# Designing an antibody Fv against a plant SWIB/MDM2 domain

A lysine at the end of three consecutive basic residues gave this site its most distinctive feature, a positively charged loop beside helices bearing hydrophobic side chains. The target was the SWIB/MDM2 domain of zinc finger CCCH domain-containing protein 19 from Arabidopsis thaliana, and the binder was an antibody Fv.

Target sequence: SDETMEWASKELLDLVVHMRRGDRSFLPMLEVQTLLLAYIKRYNLRDPRRKSQVICDSRLQNLFGKSHVGHFEMLNLLDSHFLK

Starting design: VH: QVQLVQSGAEVKKPGASVKVSCKAFGYTFTKYYMHWVRQAPGQGLEWVGWINPENGNTNYAQKFQGRVTMTRDTSISTAYMELSRLRSDDTAVYYCARSEDNDRIFDIWGQGTMVTVSS VL: DIQMTQSPSSVSASVGDRVTIACRASESIRLLLNWYQQRPGKAPQLLIYAVMFDMSGVPSRFSGSGSGTDFTLTINSLQPEDFATYYCQQVYSRRPTFGGGTKLEIK

Computed backbone of the complex, before any changes:
Amino acid sequence: SDETMEWASKELLDLVVHMRRGDRSFLPMLEVQTLLLAYIKRYNLRDPRRKSQVICDSRLQNLFGKSHVGHFEMLNLLDSHFLK
Amino acid sequence: QVQLVQSGAEVKKPGASVKVSCKAFGYTFTKYYMHWVRQAPGQGLEWVGWINPENGNTNYAQKFQGRVTMTRDTSISTAYMELSRLRSDDTAVYYCARSEDNDRIFDIWGQGTMVTVSS
Amino acid sequence: DIQMTQSPSSVSASVGDRVTIACRASESIRLLLNWYQQRPGKAPQLLIYAVMFDMSGVPSRFSGSGSGTDFTLTINSLQPEDFATYYCQQVYSRRPTFGGGTKLEIK
Repeated sequence: SDETMEWASKELLDLVVHMRRGDRSFLPMLEVQTLLLAYIKRYNLRDPRRKSQVICDSRLQNLFGKSHVGHFEMLNLLDSHFLK
Repeated sequence: QVQLVQSGAEVKKPGASVKVSCKAFGYTFTKYYMHWVRQAPGQGLEWVGWINPENGNTNYAQKFQGRVTMTRDTSISTAYMELSRLRSDDTAVYYCARSEDNDRIFDIWGQGTMVTVSS
Repeated sequence: DIQMTQSPSSVSASVGDRVTIACRASESIRLLLNWYQQRPGKAPQLLIYAVMFDMSGVPSRFSGSGSGTDFTLTINSLQPEDFATYYCQQVYSRRPTFGGGTKLEIK
């Protein structure tokens, strides 16, 4: 695809490409949200003291701009990362 | 230990009002929304509304607009729900529940308060 | 308000069985769906939030899945303590609503 006309931000595409082994094809918001939850579960990023909170690794910190983010908060923050 | 302790059972006549209390223990009361949920005998769960204890803001289910008032007293970590103009179909167990992650995860519930409305 | 429809309304099963409970929303709630367990005479207890994240102490036999409008709770290898009523709840809107419940009874 054309990099200047990508459907998502660089930060979101980094997550998508990582989870989909290089596939940058468009994903609807709901599928992206599901991928994000799978990522959090795969890398065990829940705060053990407050399970509703995610301790962002470097990738999620680039994506959300925060070191900690709520599960539902992060799903809402994804809107700004969809460019089309 | 985090817990919510509710006031005791109430028996009321139609047309009366009831005020149920919910006292919070073991956490910072103002940091979590407080919800009220009711359950009529043998029936499912019905959300009544929430209060933000920090500022007193409320949001009520449409069905209860005009009949319910939710308040709190932060000095004693206690939330209240008052339901007016009671009818027999208001007979239910009324639960308080706190929420985390804004207003979305109801992780701790009170023991419930039975309110019986009968003539 | 967003309607939540659970099915079945009741199910009879034996210890060791696998049970699946369905929940359908009247419009997309994305992934903002919680599951509760309520034992007779007790307050509801949160089991799973955001479709698939278990609360502390919830056995691994409980799992949730789904997205958008269609969601399921699956209980593998039922235990005696699992006989209860289960509720889904949407928290997508600021006025959350519950499903009608699914009563799981001993066969």

Structures and binding changes alike were computed, not measured, and reflect how a prediction rated each variant's interface. Numbering runs sequentially along each chain.

At the start, VL lay against the target's helices, while VH Glu100 formed a salt bridge with target Arg50 in the basic loop. Each candidate was built from, and compared with, the best design so far, called the parent.

1. The first candidate combined VL Tyr49→Gln + Phe53→Met + Val91→Trp. Tyr49 had touched target Lys51 and His71, Phe53 had rested against target Leu37, Ile40, Lys41, Arg46 and His71, and Val91 had no regular partner. The modelled interaction got weaker, and the parent stayed. The Fv could no longer be placed reliably. Losing two aromatic rings was a plausible cause, though the added tryptophan could also have interfered.

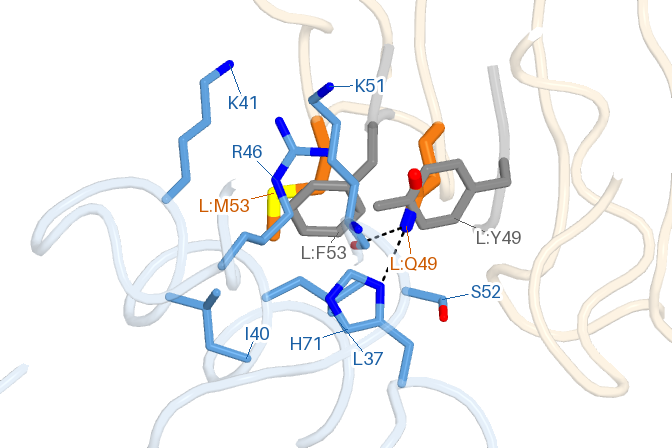
VL Phe53→Met + Tyr49→Gln near target Leu37, Lys41, Lys51 and His71, with old side chains gray, new ones orange and target residues blue. The close-ups each come from a single predicted structure, whose polar contacts are dashed; some don't hold up in repeat predictions, and the text doesn't count them.

2. Next came VH Asn102→Asp + VL Arg30→Gln. The asparagine had no consistent contact, and the arginine only grazed target Leu30, Gln33, Asn76 and Asp79. The pair was predicted to be advantageous and was carried forward. Asp102 still had no partner and Gln30 merely brushed target Leu30 and Gln33, so contacts explained little. Both changes made the Fv more negative, which may have suited a basic site.

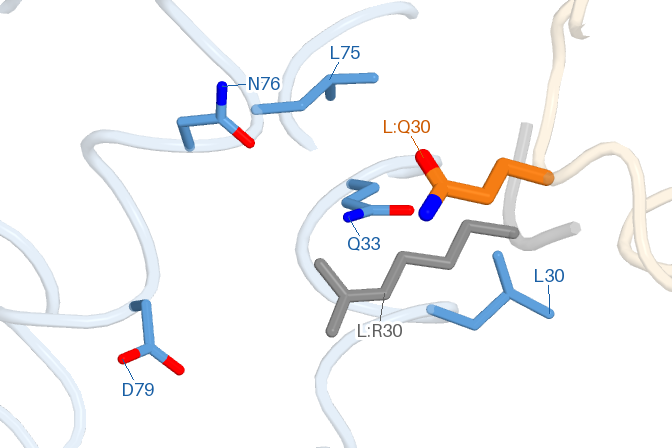
VL Arg30→Gln beside target Leu30, Gln33, Asn76 and Asp79.

3. VH Asp102→Phe + Asp103→Asn altered neighbours in CDR-H3, of which only Asp103 had steadily touched the target, at Ser52. The modelled interaction became far weaker, and both changes were dropped. No trustworthy arrangement emerged, so one can only infer that removing two negative charges near the basic loop, or adding a bulky ring, was costly.

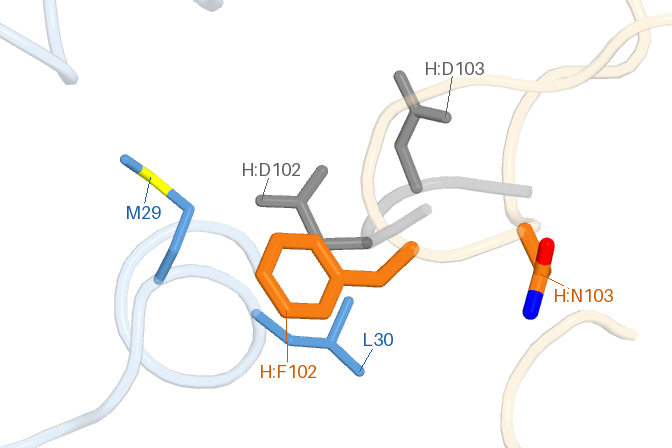
VH Asp102→Phe + Asp103→Asn, with the old binder overlaid on the new pose and target Met29 and Leu30 drawn.

4. VL Asp54→Trp replaced a CDR-L2 residue that had paired with target Arg46 at the start but had no stable contact in this parent. It was predicted to be probably damaging and was not kept. The tryptophan leaned on target Lys41, and VH Lys31 came close to the like charge of target Arg50. The new packing may not have repaid the lost acid.

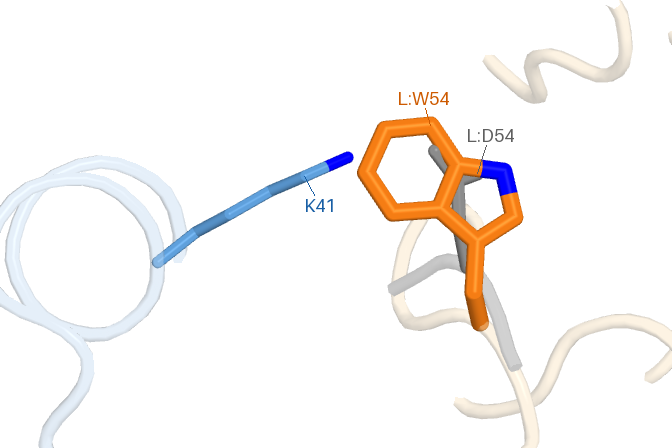
VL Asp54→Trp next to target Lys41.

5. One position along, VL Met55→Asp changed a side chain that had lain against target Lys51. The modelled interaction got far stronger, making this the parent. Asp55 formed a salt bridge with that lysine, and VL Asp54 regained its bridge to target Arg46, although VH Glu100 lost a hydrogen bond to the backbone of target Ser52. Methionine could offer lysine only packing, so answering the charge was the likely benefit.

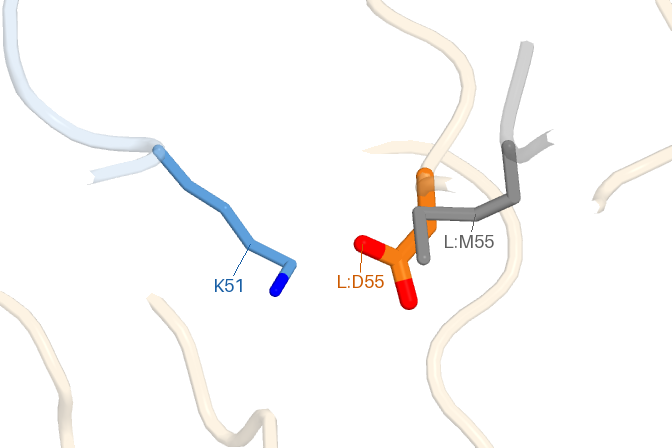
VL Met55→Asp next to target Lys51.

6. VL Phe53→Glu + Asp54→Ala shifted a negative charge along CDR-L2. The ring had covered target Leu37, Ile40, Lys41 and Arg46, and the aspartate had bridged to that arginine. The prediction was severely damaging, so the parent stood. Glu53 reached only target Lys41, Ala54 held nothing, and VL Met52 came away from target Leu37. This patch seemed to need nonpolar bulk, though the lost salt bridge could share the blame.

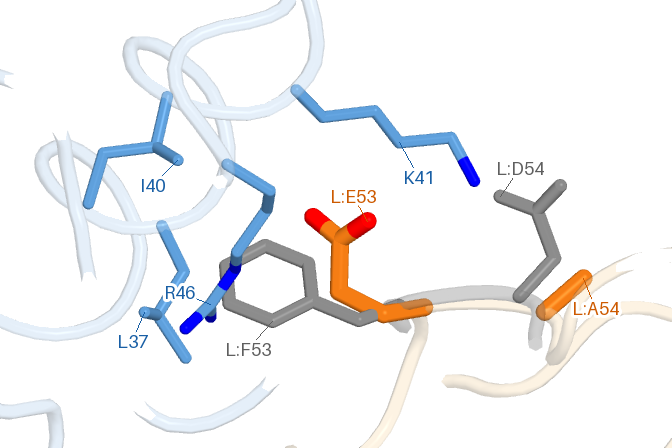
VL Phe53→Glu + Asp54→Ala with target Leu37, Ile40, Lys41 and Arg46.

7. VL Phe53→Ser changed that same ring on its own. The modelled interaction was much weaker, and phenylalanine stayed. The complex had no dependable geometry, but this single change isolated the importance of position 53. A small polar serine presumably could not cover target Leu37, Ile40 and the hydrocarbon stems of the basic residues beside them.

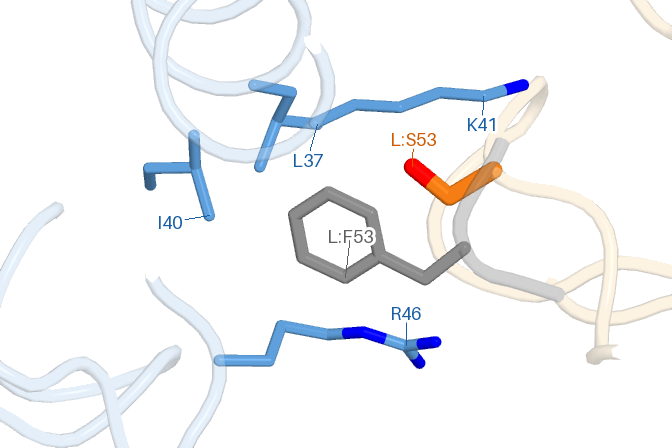
VL Phe53→Ser with target Leu37, Ile40, Lys41 and Arg46.

8. In VL Met52→Ile + Val91→Glu, the methionine had touched target Leu37 and Ala38, with a backbone hydrogen bond to target Lys41, while the valine had been unengaged. The pair was predicted to be tolerated, without gain, and was not adopted. Ile52 kept that bond and lay against target Leu37 and Lys41, while Glu91 found no partner. New salt bridges from VH Asp101 and Asp102 to target Arg50 may have been offset by VL contacts lost at target Arg46.

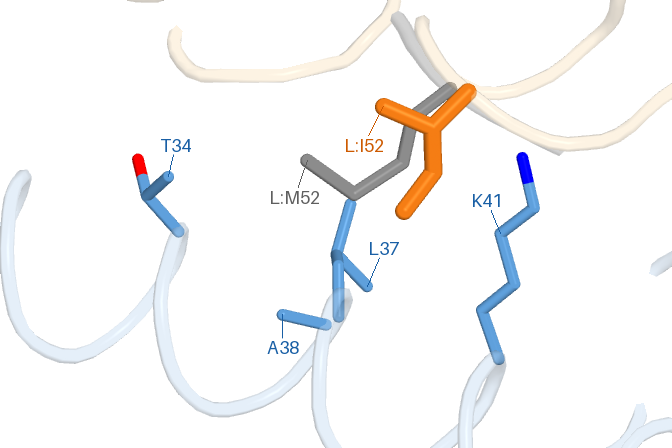
VL Met52→Ile among target Thr34, Leu37, Ala38 and Lys41.

9. VL Leu31→Val + Met52→Ile + Val91→Glu repeated that pair and also shortened a leucine that had touched target Leu30, Gln33 and Leu37. The set was predicted to be advantageous, and all three entered the parent. Val31 met target Gln33, Leu37 and Leu75, VL Gln30 gained a hydrogen bond to target Gln33, and VL Leu32 reached target Leu75, although VL Asp54 lost its salt bridge. Since the pair alone had been neutral, valine apparently made the difference in this setting, perhaps by letting CDR-L1 settle closer.

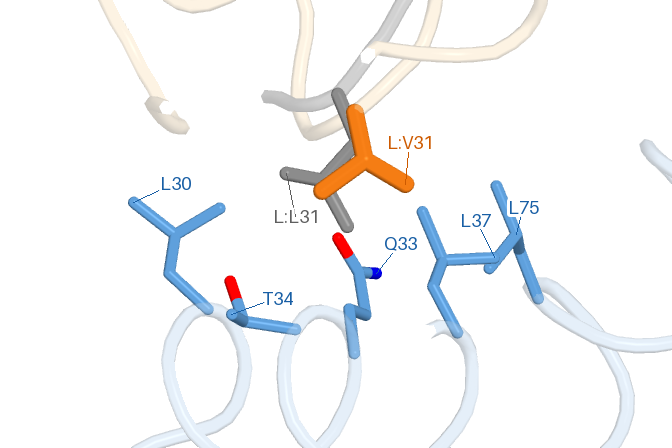
VL Leu31→Val among target Leu30, Gln33, Leu37 and Leu75.

10. VL Ile29→Val + Glu91→Asp trimmed a carbon from each side chain. Ile29 had no lasting contact, and Glu91 had skimmed target His71 and Phe72. The modelled interaction was essentially unchanged, and the parent was retained. Val29 and Asp91 behaved like their predecessors, suggesting that exact length mattered little at either position.

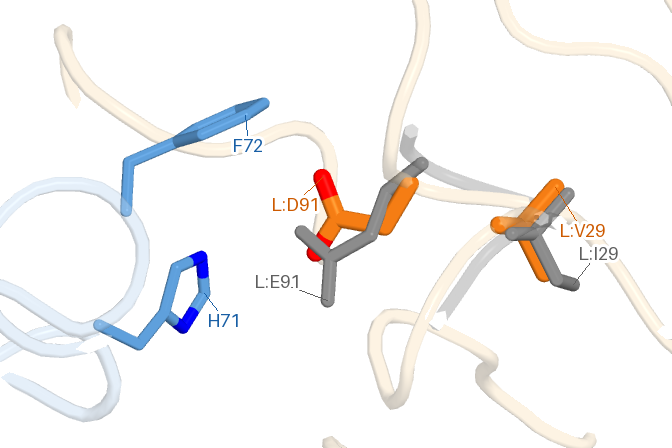
VL Glu91→Asp + Ile29→Val with target His71 and Phe72.

11. VL Gln30→Gly removed a side chain that had rested on target Leu30 and Gln33 and hydrogen-bonded to the latter. This was predicted to be damaging, and glutamine remained. Glycine made only glancing contact with those residues. The lost packing and hydrogen bond were the likely cost, possibly along with a floppier loop.

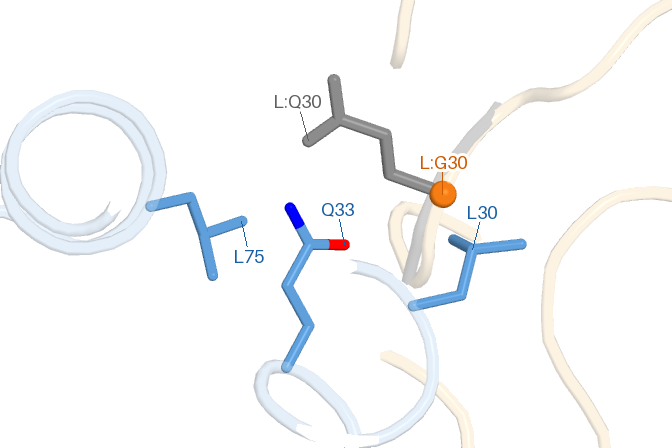
VL Gln30→Gly beside target Leu30, Gln33 and Leu75.

12. VL Ala50→Phe + Ile52→Asp + Phe53→Trp reworked CDR-L2. Ala50 had brushed target Leu37, Arg46 and His71, Ile52 had met target Leu37 and Lys41, and Phe53 had occupied its usual patch. Together they were predicted to be tolerated, but did not displace the parent. Phe50 touched target His71, Asp52 formed a salt bridge with target Lys41, and Trp53 covered the same patch while hydrogen-bonding to the backbone of target Leu37. Another aromatic could apparently serve here, though losses elsewhere, including a bridge from VH Asp107 to target Lys51, may have cancelled any gain.

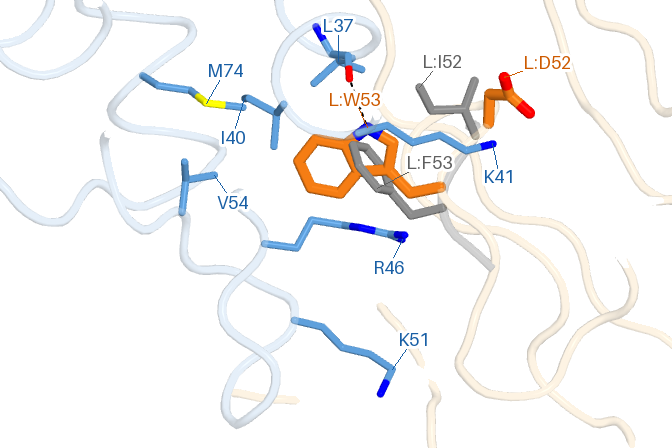
VL Phe53→Trp + Ile52→Asp with target Leu37, Ile40, Lys41 and Arg46.

13. VH Asp103→Ser changed a CDR-H3 residue that had sat against target Ser52. The modelled interaction got slightly stronger, and serine was carried forward. It only lightly contacted target Ser52, His71 and Phe72, but neighbouring VH Asp102 gained hydrogen bonds to target Ser52 and Gln53. The smaller residue may have made room for its neighbour, although those bonds had also appeared in candidates that brought no gain.

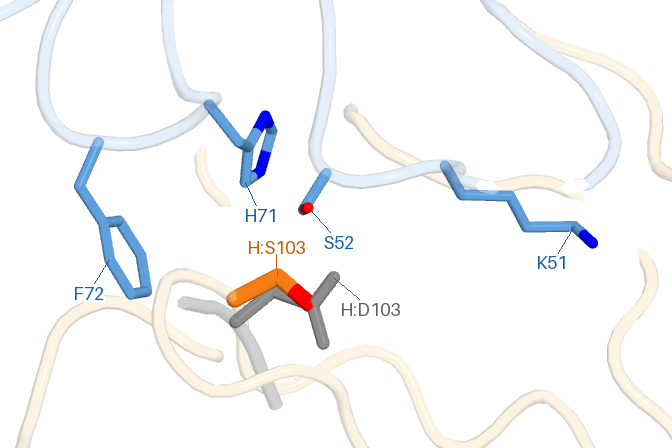
VH Asp103→Ser near target Lys51, Ser52, His71 and Phe72.

14. In VL Val31→Met + Leu32→Thr, the valine had touched target Gln33, Leu37 and Leu75, and the leucine target His71, Phe72 and Leu75. The modelled interaction held about level, and neither change was kept. Met31 lay along target Gln33, Thr34 and Leu37 and made a backbone hydrogen bond to target His71, while Thr32 retained only target Phe72. Gains at one position may have balanced losses at the other.

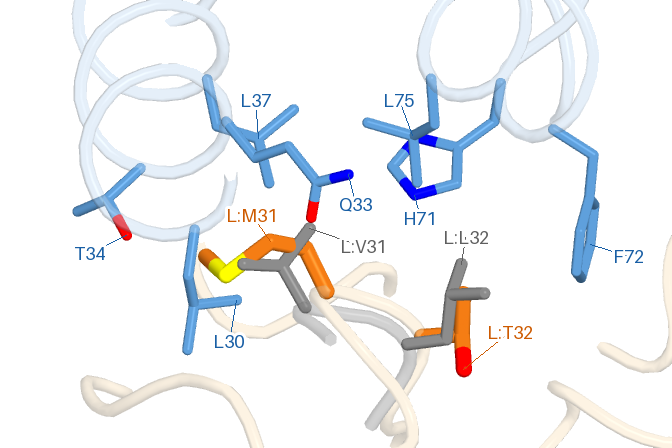
VL Val31→Met + Leu32→Thr among target Gln33, Leu37, His71, Phe72 and Leu75.

15. VH Glu100→Gln + VL Gln30→Tyr + VL Phe53→Val spanned the site, involving the salt bridge to target Arg50, the hydrogen bond to target Gln33 and the ring over target Leu37 and Ile40. The combination was predicted to be highly damaging and was discarded. Gln100 hydrogen-bonded to the basic loop without the bridge, Tyr30 kept its packing without the hydrogen bond, and Val53 scarcely reached target Arg46. Any of these could have contributed, but the result fitted the earlier losses of the ring.

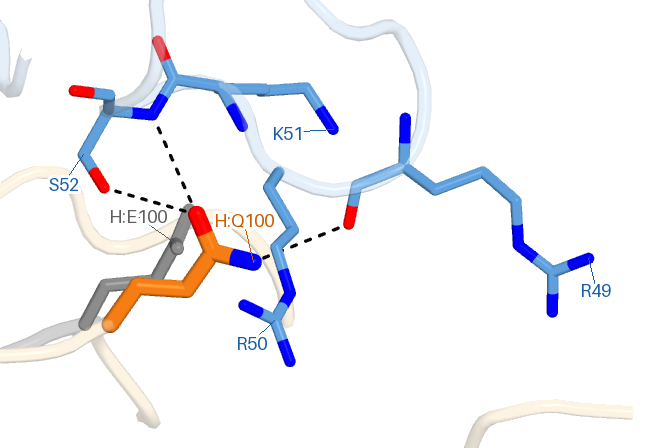
VH Glu100→Gln beside target Arg49, Arg50, Lys51 and Ser52.

16. In VH Ser103→Gln + VH Asp107→Trp + VL Gln30→Ser, the old serine had made only light contacts, the aspartate had adjoined target Lys51, and the glutamine had engaged target Leu30 and Gln33. The modelled interaction got far weaker, leaving the parent in place. Gln103 hydrogen-bonded to target Ser52, Trp107 pressed against target Lys51 and Ser52, and Ser30 kept only the bond to target Gln33. VH Glu100 lost its hydrogen bonds to the loop's backbone, suggesting that added bulk disturbed CDR-H3, though no single change could be blamed.

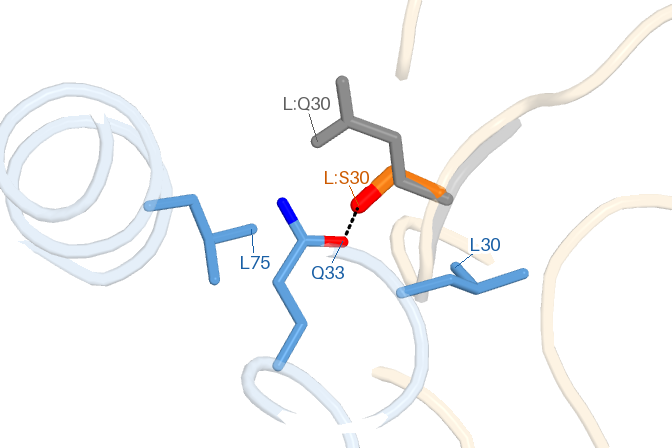
VL Gln30→Ser beside target Leu30, Gln33 and Leu75.

The best design overall was candidate 13, with a confidently modelled interface and a predicted interaction far stronger than at the start. It carried VH Asn102→Asp + Asp103→Ser and VL Arg30→Gln + Leu31→Val + Met52→Ile + Met55→Asp + Val91→Glu.

Final design: VH: QVQLVQSGAEVKKPGASVKVSCKAFGYTFTKYYMHWVRQAPGQGLEWVGWINPENGNTNYAQKFQGRVTMTRDTSISTAYMELSRLRSDDTAVYYCARSEDDSRIFDIWGQGTMVTVSS VL: DIQMTQSPSSVSASVGDRVTIACRASESIQVLLNWYQQRPGKAPQLLIYAVIFDDSGVPSRFSGSGSGTDFTLTINSLQPEDFATYYCQQEYSRRPTFGGGTKLEIK

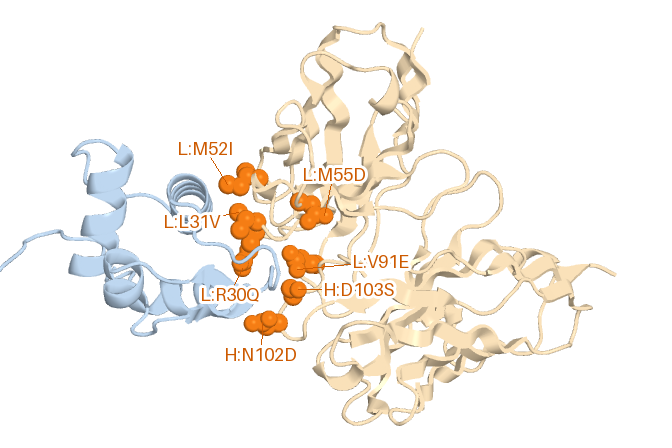
The whole final complex, with the target pale blue, the binder pale orange and side chains that differ from the start as orange spheres.

What, then, did this target want? At its basic loop, the predictions favored well-placed acids. The clearest case was VL Asp55 opposite target Lys51, while VH Glu100 paired with target Arg50 and VH Asp102 hydrogen-bonded to target Ser52 and Gln53. A small serine at VH 103 was slightly preferred to another acid.

On the helices, the predictions favored an aromatic ring at VL 53, covering target Leu37, Ile40 and Lys41 and reaching Arg46. Phenylalanine served, and tryptophan was tolerated alongside other changes. They also favored glutamine at VL 30, which both packed against and hydrogen-bonded to target Gln33. Hydrophobic residues at VL 31, 32 and 52 completed the surface, with some room for variation.

The things to avoid, by these predictions, were a non-aromatic residue at VL 53 and glycine at VL 30. Less certainly, because those changes came in groups, the same went for trading the acids of CDR-H3 for bulky neutral side chains beside the basic loop.